Biochemist: The target is the predicted bacterial N-acetyltransferase YhbS.

Target sequence: MREMRIRPARAADAGAITELVHASSAYQGGYASILDGYEVTGAQVEATVTFLAEDDAGDVVGCYSLVPGDAELDLLFVADAAQGTGLGARLVRHMLERARELGLTSVRVVSHPPAEGFYRRTGAVRVGTVPAKPPKVPYERPELRWNLVADRTGDVFV

Starting binder: QVLLEETEDGRIVFRVRSEAEFRQFLLVELYRLRKKKRYEGEPPTEEELVAAAVEAYEAYRKEVEGSGEPNEEVVFESREALVEYLLRLYEQ

Structure prediction before any mutation:
């Protein structure tokens, strides 16, 4: 696997992040409408905790955006060419480390339905379902949550 | 509840520790508004932009509570000047 480096996004990266999002095959067919007209802006990057993964050629191959005030993972994208490399799980681990540093006790994500298994494998637990909101999101989406706090009650793990 | 401070000559004043620090709170609330408006498919109204600024100022004041007196002012010549500024931040 080529070396990939995770770094903070800057406002100037907004265009590259927008391109990554729209190049993804993950939102095809009946899922495509959620991305209609979607744009990541410089202001959005400044308002969130956003990180990029770059390959050794300097191309952006992944990103995530954490919204600390909502305790929410807002974006997570991996380029099609970087699929199957473990980059997605690496980005989640990096995000959770940042969330702990910010004092968050949990992080929620509203999952693209095909991605639920991925989030579960990274340790998220399903906590609900977000109803459809036509026309942009004409389908239900799983809601999942990572718990960042070690068991505070002192429960013994077996 | 925090109300906007308006002077007798119509200026809008935010009392802050740091303009840059307050601007960050504005960006956060304006991004949250932008997310909401995207799902609705509508542009923000002036009332929504001002409400976001009020929410930002309330959150800002809670964050800095007990950490020192405000020693700067962020001043807008009118409500319209504030709205124009907020819209520029919103569209960035």

All structures and outcomes here are computed, so any judgment of binding comes from a modelled interface rather than a measurement.

The first trial makes the replacement E55I in the binder. How does it fare?

Structural biologist: It ranks worse, so the starting design stays the reference. Binder Glu55, on the second helix, has no consistent contact with the target, yet with isoleucine there the complex cannot be modelled with confidence. The contacts don't explain this.

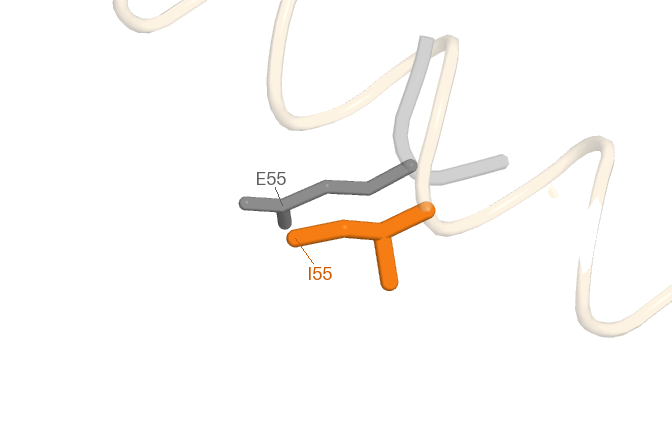
E55I is shown with no target residue near enough to draw; close-ups have the old side chain in gray, the new one in orange and target residues in blue. Throughout, dashed lines are the polar contacts of just the one model drawn; some don't hold up in repeat predictions, and the text doesn't count them.

Biochemist: What does Y39M do?

Structural biologist: That ranks better and becomes the reference. Binder Tyr39, on the first helix, only grazes target Val137 and Arg141, while methionine settles against Val137. A flexible, nonpolar side chain may reach that valine more easily in this design.

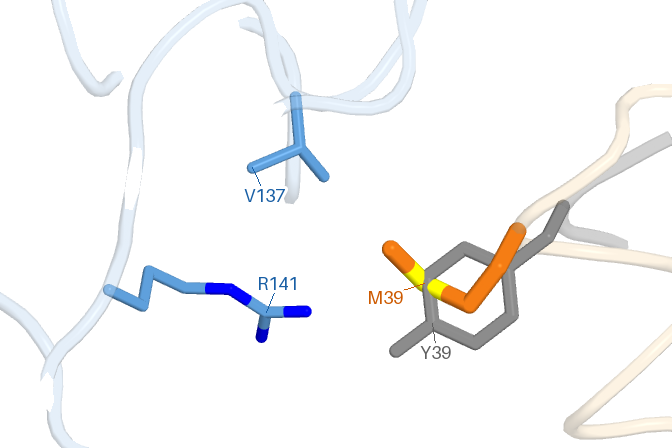
Y39M is shown with target Val137 and Arg141.

Biochemist: And R34T?

Structural biologist: It ranks far worse and is dropped. Binder Arg34, also on the first helix, makes only glancing contact with target Glu39 and Thr41, but threonine leaves no reliable binding arrangement. Such light contacts hardly account for the loss. Arginine's reach and charge may matter, and beta-branched threonine is also less suited to a helix.

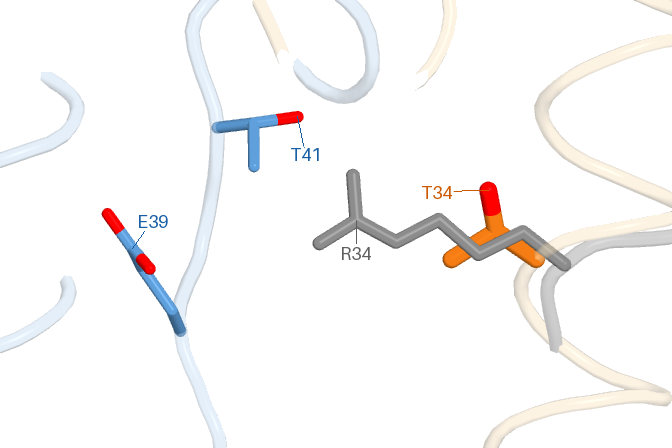
R34T is shown with target Glu39 and Thr41.

Biochemist: How about the neighbouring position, with K35M?

Structural biologist: This also ranks far worse, and the lysine stays. Binder Lys35 forms salt bridges with target Glu72 and Asp74 and lies against Asp74. With methionine, the binder's placement becomes uncertain. Methionine is of similar length but neutral, which suggests that this acidic patch needs a positive partner.

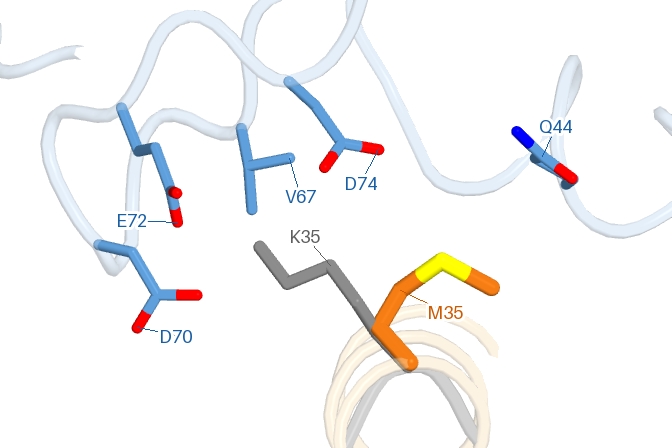
K35M, overlaid on the earlier design's pose, is shown with target Gln44, Val67, Asp70, Glu72 and Asp74.

Biochemist: Where does R38Y come out?

Structural biologist: It ranks far better, giving a new reference that also carries Met39. Near the end of the first helix, binder Arg38 hydrogen-bonds to the backbone of target Ile34 and Asp36 and rests on the target's Tyr38, but its positive charge sits close to target Lys136.

Tyrosine keeps those interactions and adds packing against Ile34 and Lys136. The likely benefit is that a repulsion gives way to a neutral ring that can still donate a hydrogen bond. Elsewhere, binder Leu27 gains contact with target Ala43, and binder Arg32 stops packing against target Asp70.

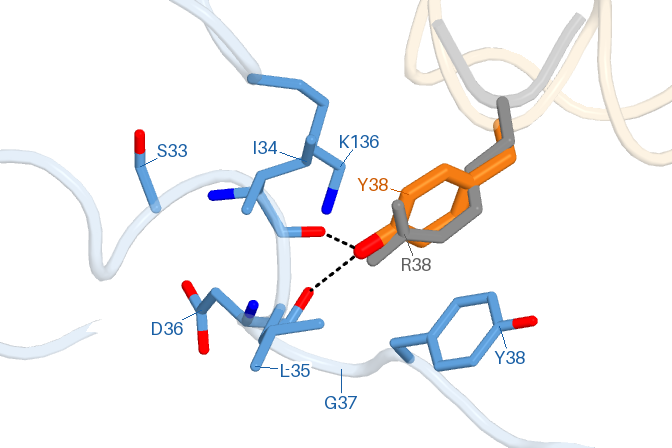
R38Y is shown with target Ser33, Ile34, Leu35, Asp36, Gly37, Tyr38 and Lys136.

Biochemist: The next trial combines Q24N+L89F+E91N. What happens?

Structural biologist: The combination ranks far worse and is set aside. Binder Gln24, on the first helix, hydrogen-bonds to the backbone of target Glu46, whereas the shorter asparagine finds no lasting partner. On the binder's third helix, position 89 just brushes target Ala43 as either leucine or phenylalanine, and Asn91 loses the faint contact Glu91 has with target Thr41. The missing hydrogen bond is a plausible cause, but this trial cannot separate the replacements.

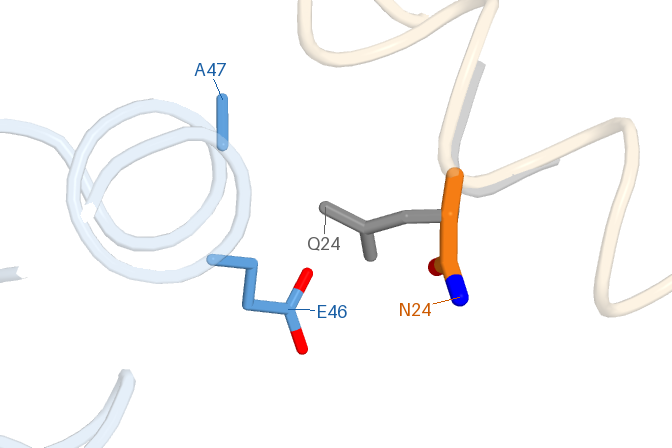
Q24N is shown with target Glu46 and Ala47.

Biochemist: What about Y31F+M39Y+E91T?

Structural biologist: This set ranks better, and all three join Tyr38 in the new reference. Binder Tyr31, in the middle of the first helix, hydrogen-bonds to target Gln44 and Asp74 and lies against both, as well as Ala47 and Thr48. Phenylalanine gives up the hydrogen bonds and the Asp74 contact, keeps the other packing and reaches target Val67.

Binder position 39 returns to tyrosine, which now meets target Ile34 as well as the Val137 that methionine touches. Thr91, like the glutamate, only skims target Thr41, and binder Lys35 loses a salt bridge it has in the previous reference, to target Asp70. Broader nonpolar contact may outweigh the polar losses, though no single replacement can take the credit.

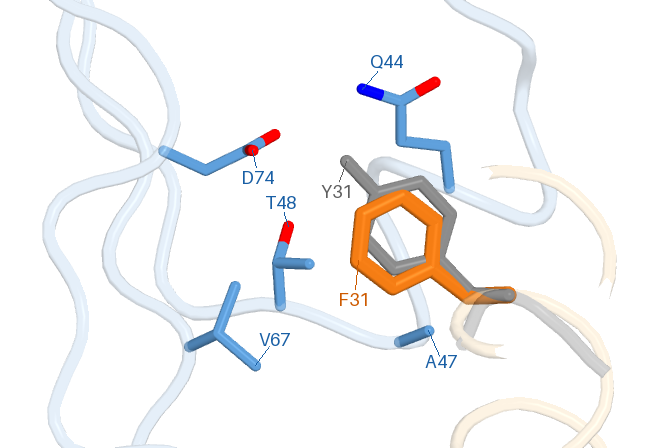
Y31F is shown with target Gln44, Ala47, Thr48, Val67 and Asp74.

Biochemist: How does Q24K+R32W+L89I compare?

Structural biologist: It ranks far worse, so the reference holds. There, binder Gln24 bonds to the backbone of target Glu46, Arg32 on the same helix pairs with target Asp70, and Leu89 scarcely meets target Ala43. The variant has no dependable pose from which to read new contacts. Tryptophan cannot form a salt bridge, but any of the replacements could contribute.

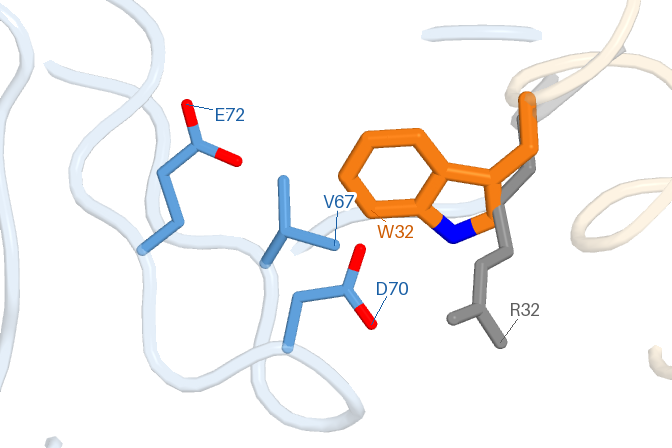
R32W is shown with target Val67, Asp70 and Glu72.

Biochemist: What is the result of F31L?

Structural biologist: Leucine ranks far worse and is not kept. It still touches target Gln44 and Ala47 but loses the ring's contacts with Thr48 and Val67. Binder Tyr39 picks up target Lys133, evidently without compensating. Leucine is probably too small to cover this surface.

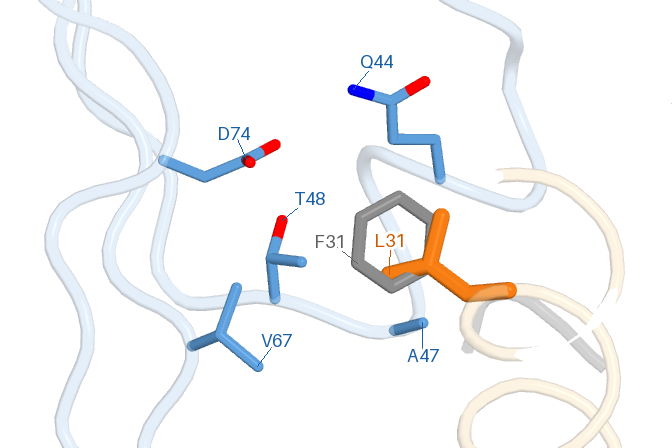
F31L is shown with target Gln44, Ala47, Thr48, Val67 and Asp74.

Biochemist: And F31W, at the same position?

Structural biologist: Tryptophan ranks far worse too, so Phe31 remains. The larger ring keeps all of phenylalanine's partners and adds target Asp74, but binder Arg34 loses the hydrogen bond it makes to target Gln44 in the reference. The extra bulk may disturb the neighbouring polar groups. Taken with leucine, this suggests a site that is particular about size and shape.

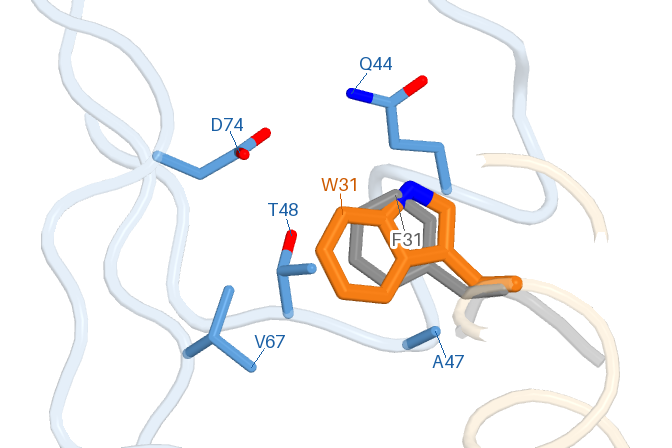
F31W is shown with target Gln44, Ala47, Thr48, Val67 and Asp74.

Biochemist: What comes of K35R?

Structural biologist: It ranks about the same, and the reference keeps its lysine. Arginine preserves the salt bridges to target Glu72 and Asp74 and the packing on Asp74, and it also pairs with Asp70. That addition brings no clear predicted gain, so a long, positive side chain of either kind seems to be enough.

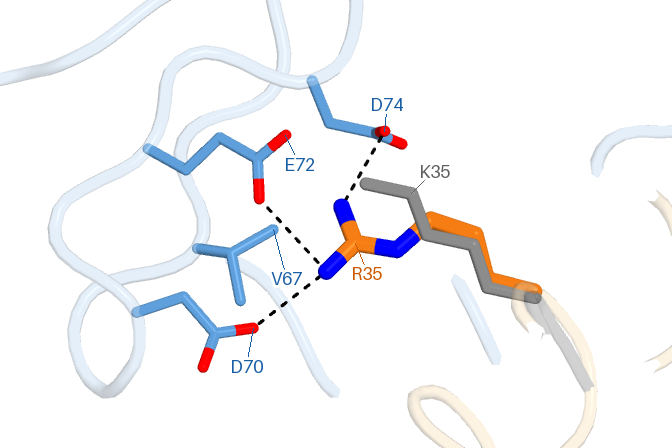
K35R is shown with target Val67, Asp70, Glu72 and Asp74.

Biochemist: Then there is Q24K+L27Y+F31M. How does that do?

Structural biologist: The variant ranks far worse and is discarded. These positions line one face of the binder's first helix. In the reference, Gln24 bonds to the backbone of target Glu46, Leu27 sits against target Ala43 and Glu46, and Phe31 covers target Gln44, Ala47, Thr48 and Val67. With all three changed, no convincing complex emerges. Their fit to the target's helix is probably spoiled, but the blame can't be divided.

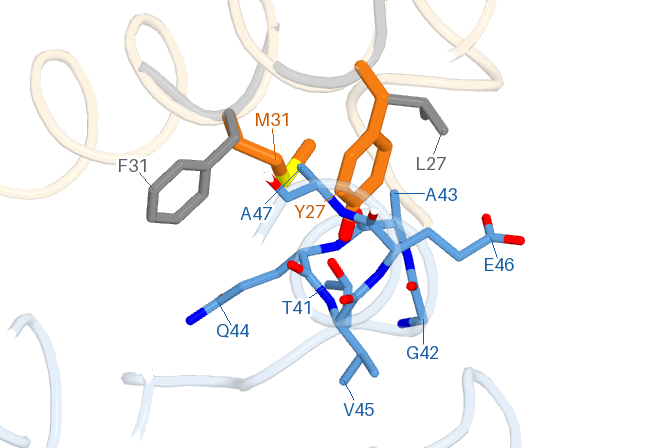
F31M and L27Y, overlaid on the earlier design's pose, are shown with target residues Thr41 through Ala47.

Biochemist: What does L27F do alone?

Structural biologist: It ranks far worse, leaving Leu27 in place. Phenylalanine keeps contact with target Ala43 but loses Glu46, and the binder shifts on the target. Binder Arg23 loses its salt bridge to Glu46, while Gln24 and Arg34 lose their hydrogen bonds to the Glu46 backbone and to Gln44, respectively. The ring seems too bulky for this spot, pulling polar partners out of register along the helix.

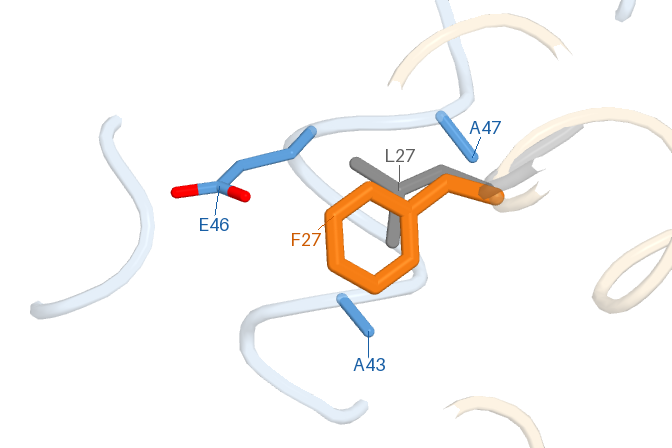
L27F is shown with target Ala43, Glu46 and Ala47.

Biochemist: And Q24D?

Structural biologist: Aspartate ranks worse, so glutamine is retained. The hydrogen bond to the backbone of target Glu46 disappears, with no stable contact in its place. Aspartate is shorter, lacks an amide donor and brings negative charge toward a glutamate. Asparagine misses the same bond despite having an amide, so reach probably matters as well.

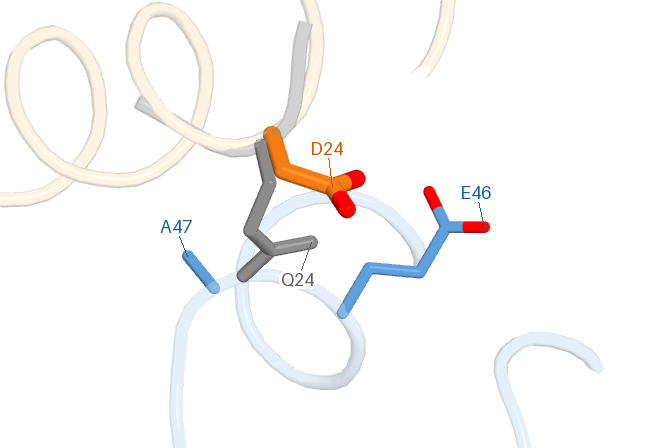
Q24D is shown with target Glu46 and Ala47.

Biochemist: Where does K35H stand?

Structural biologist: Histidine ranks far worse and is not carried forward. As with methionine, the binder has no well-defined placement. Histidine is shorter than lysine and mostly uncharged at neutral pH, so it is presumably a poor partner for target Glu72 and Asp74. That fits with arginine being tolerated.

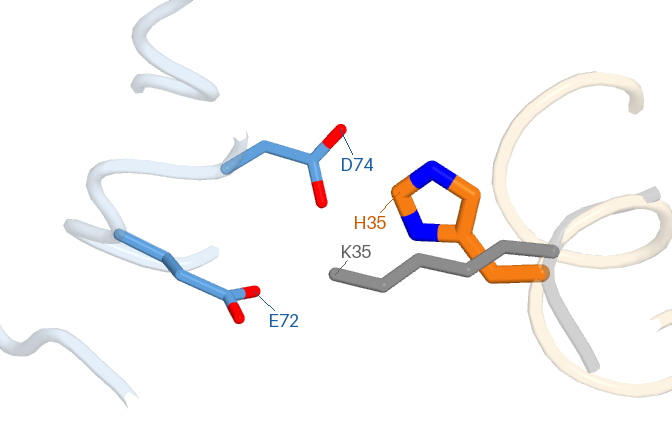
K35H, overlaid on the earlier design's pose, is shown with target Glu72 and Asp74.

Biochemist: What happens with R23L+R32E+R34Q?

Structural biologist: Together they rank far worse, and the reference is unchanged. Binder Arg23 and Arg32 form salt bridges with target Glu46 and Asp70, respectively, while Arg34 hydrogen-bonds to target Gln44 and the backbone of Glu39. The variant yields no trustworthy pose. Stripping positive charge from a helix that faces acidic residues, and adding a glutamate near Asp70, is a likely explanation, though the individual effects are unknown.

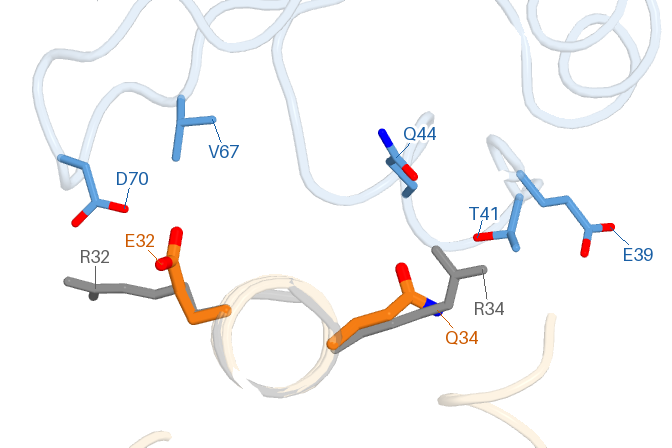
R34Q and R32E, overlaid on the earlier design's pose, are shown with target Glu39, Thr41, Gln44, Val67 and Asp70.

Biochemist: Which design is best overall?

Structural biologist: The reference from the seventh trial, which differs from the start by Y31F+R38Y+E91T, with position 39 back at tyrosine. It ranks far better than the starting design, and its interface is predicted with confidence.

Final binder: QVLLEETEDGRIVFRVRSEAEFRQFLLVELFRLRKKKYYEGEPPTEEELVAAAVEAYEAYRKEVEGSGEPNEEVVFESREALVEYLLRLYTQ

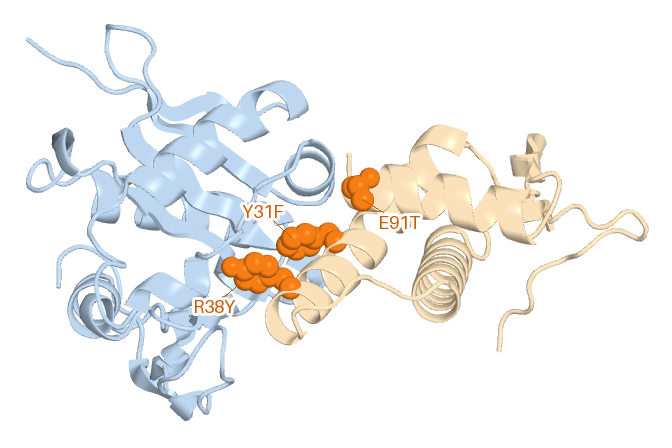
The whole final complex is shown with the target in pale blue, the binder in pale orange and the side chains that differ from the start as orange spheres.

Biochemist: So what does this target want from a binder?

Structural biologist: The predictions favor an interface carried by the binder's first helix, with a closely fitted nonpolar centre. Leu27 lies against target Ala43 and Glu46, Val28 against Ala47, and Phe31 across Gln44, Ala47, Thr48 and Val67.

Around that centre, they favor long, positive side chains. The clearest case is lysine or arginine at binder position 35, facing target Glu72 and Asp74. The best design also keeps Arg23 for target Glu46, Arg32 for Asp70, and Arg34 for Gln44 and the Glu39 backbone, although Arg23 and Arg32 are only changed in combinations. Binder Gln24 offers an amide long enough to reach the backbone of target Glu46.

Near target Lys136, the preference changes. Tyrosine at binder position 38 packs and hydrogen-bonds without arginine's charge, and Tyr39 beside it covers target Ile34 and Val137. Outside this helix, binder Gln92 adds a backbone hydrogen bond to target Ala43.

On the binder, the predictions argue against a ring at 27, leucine or tryptophan at 31, shorter side chains at 24 or 34, an uncharged residue at 35 and a positive one at 38.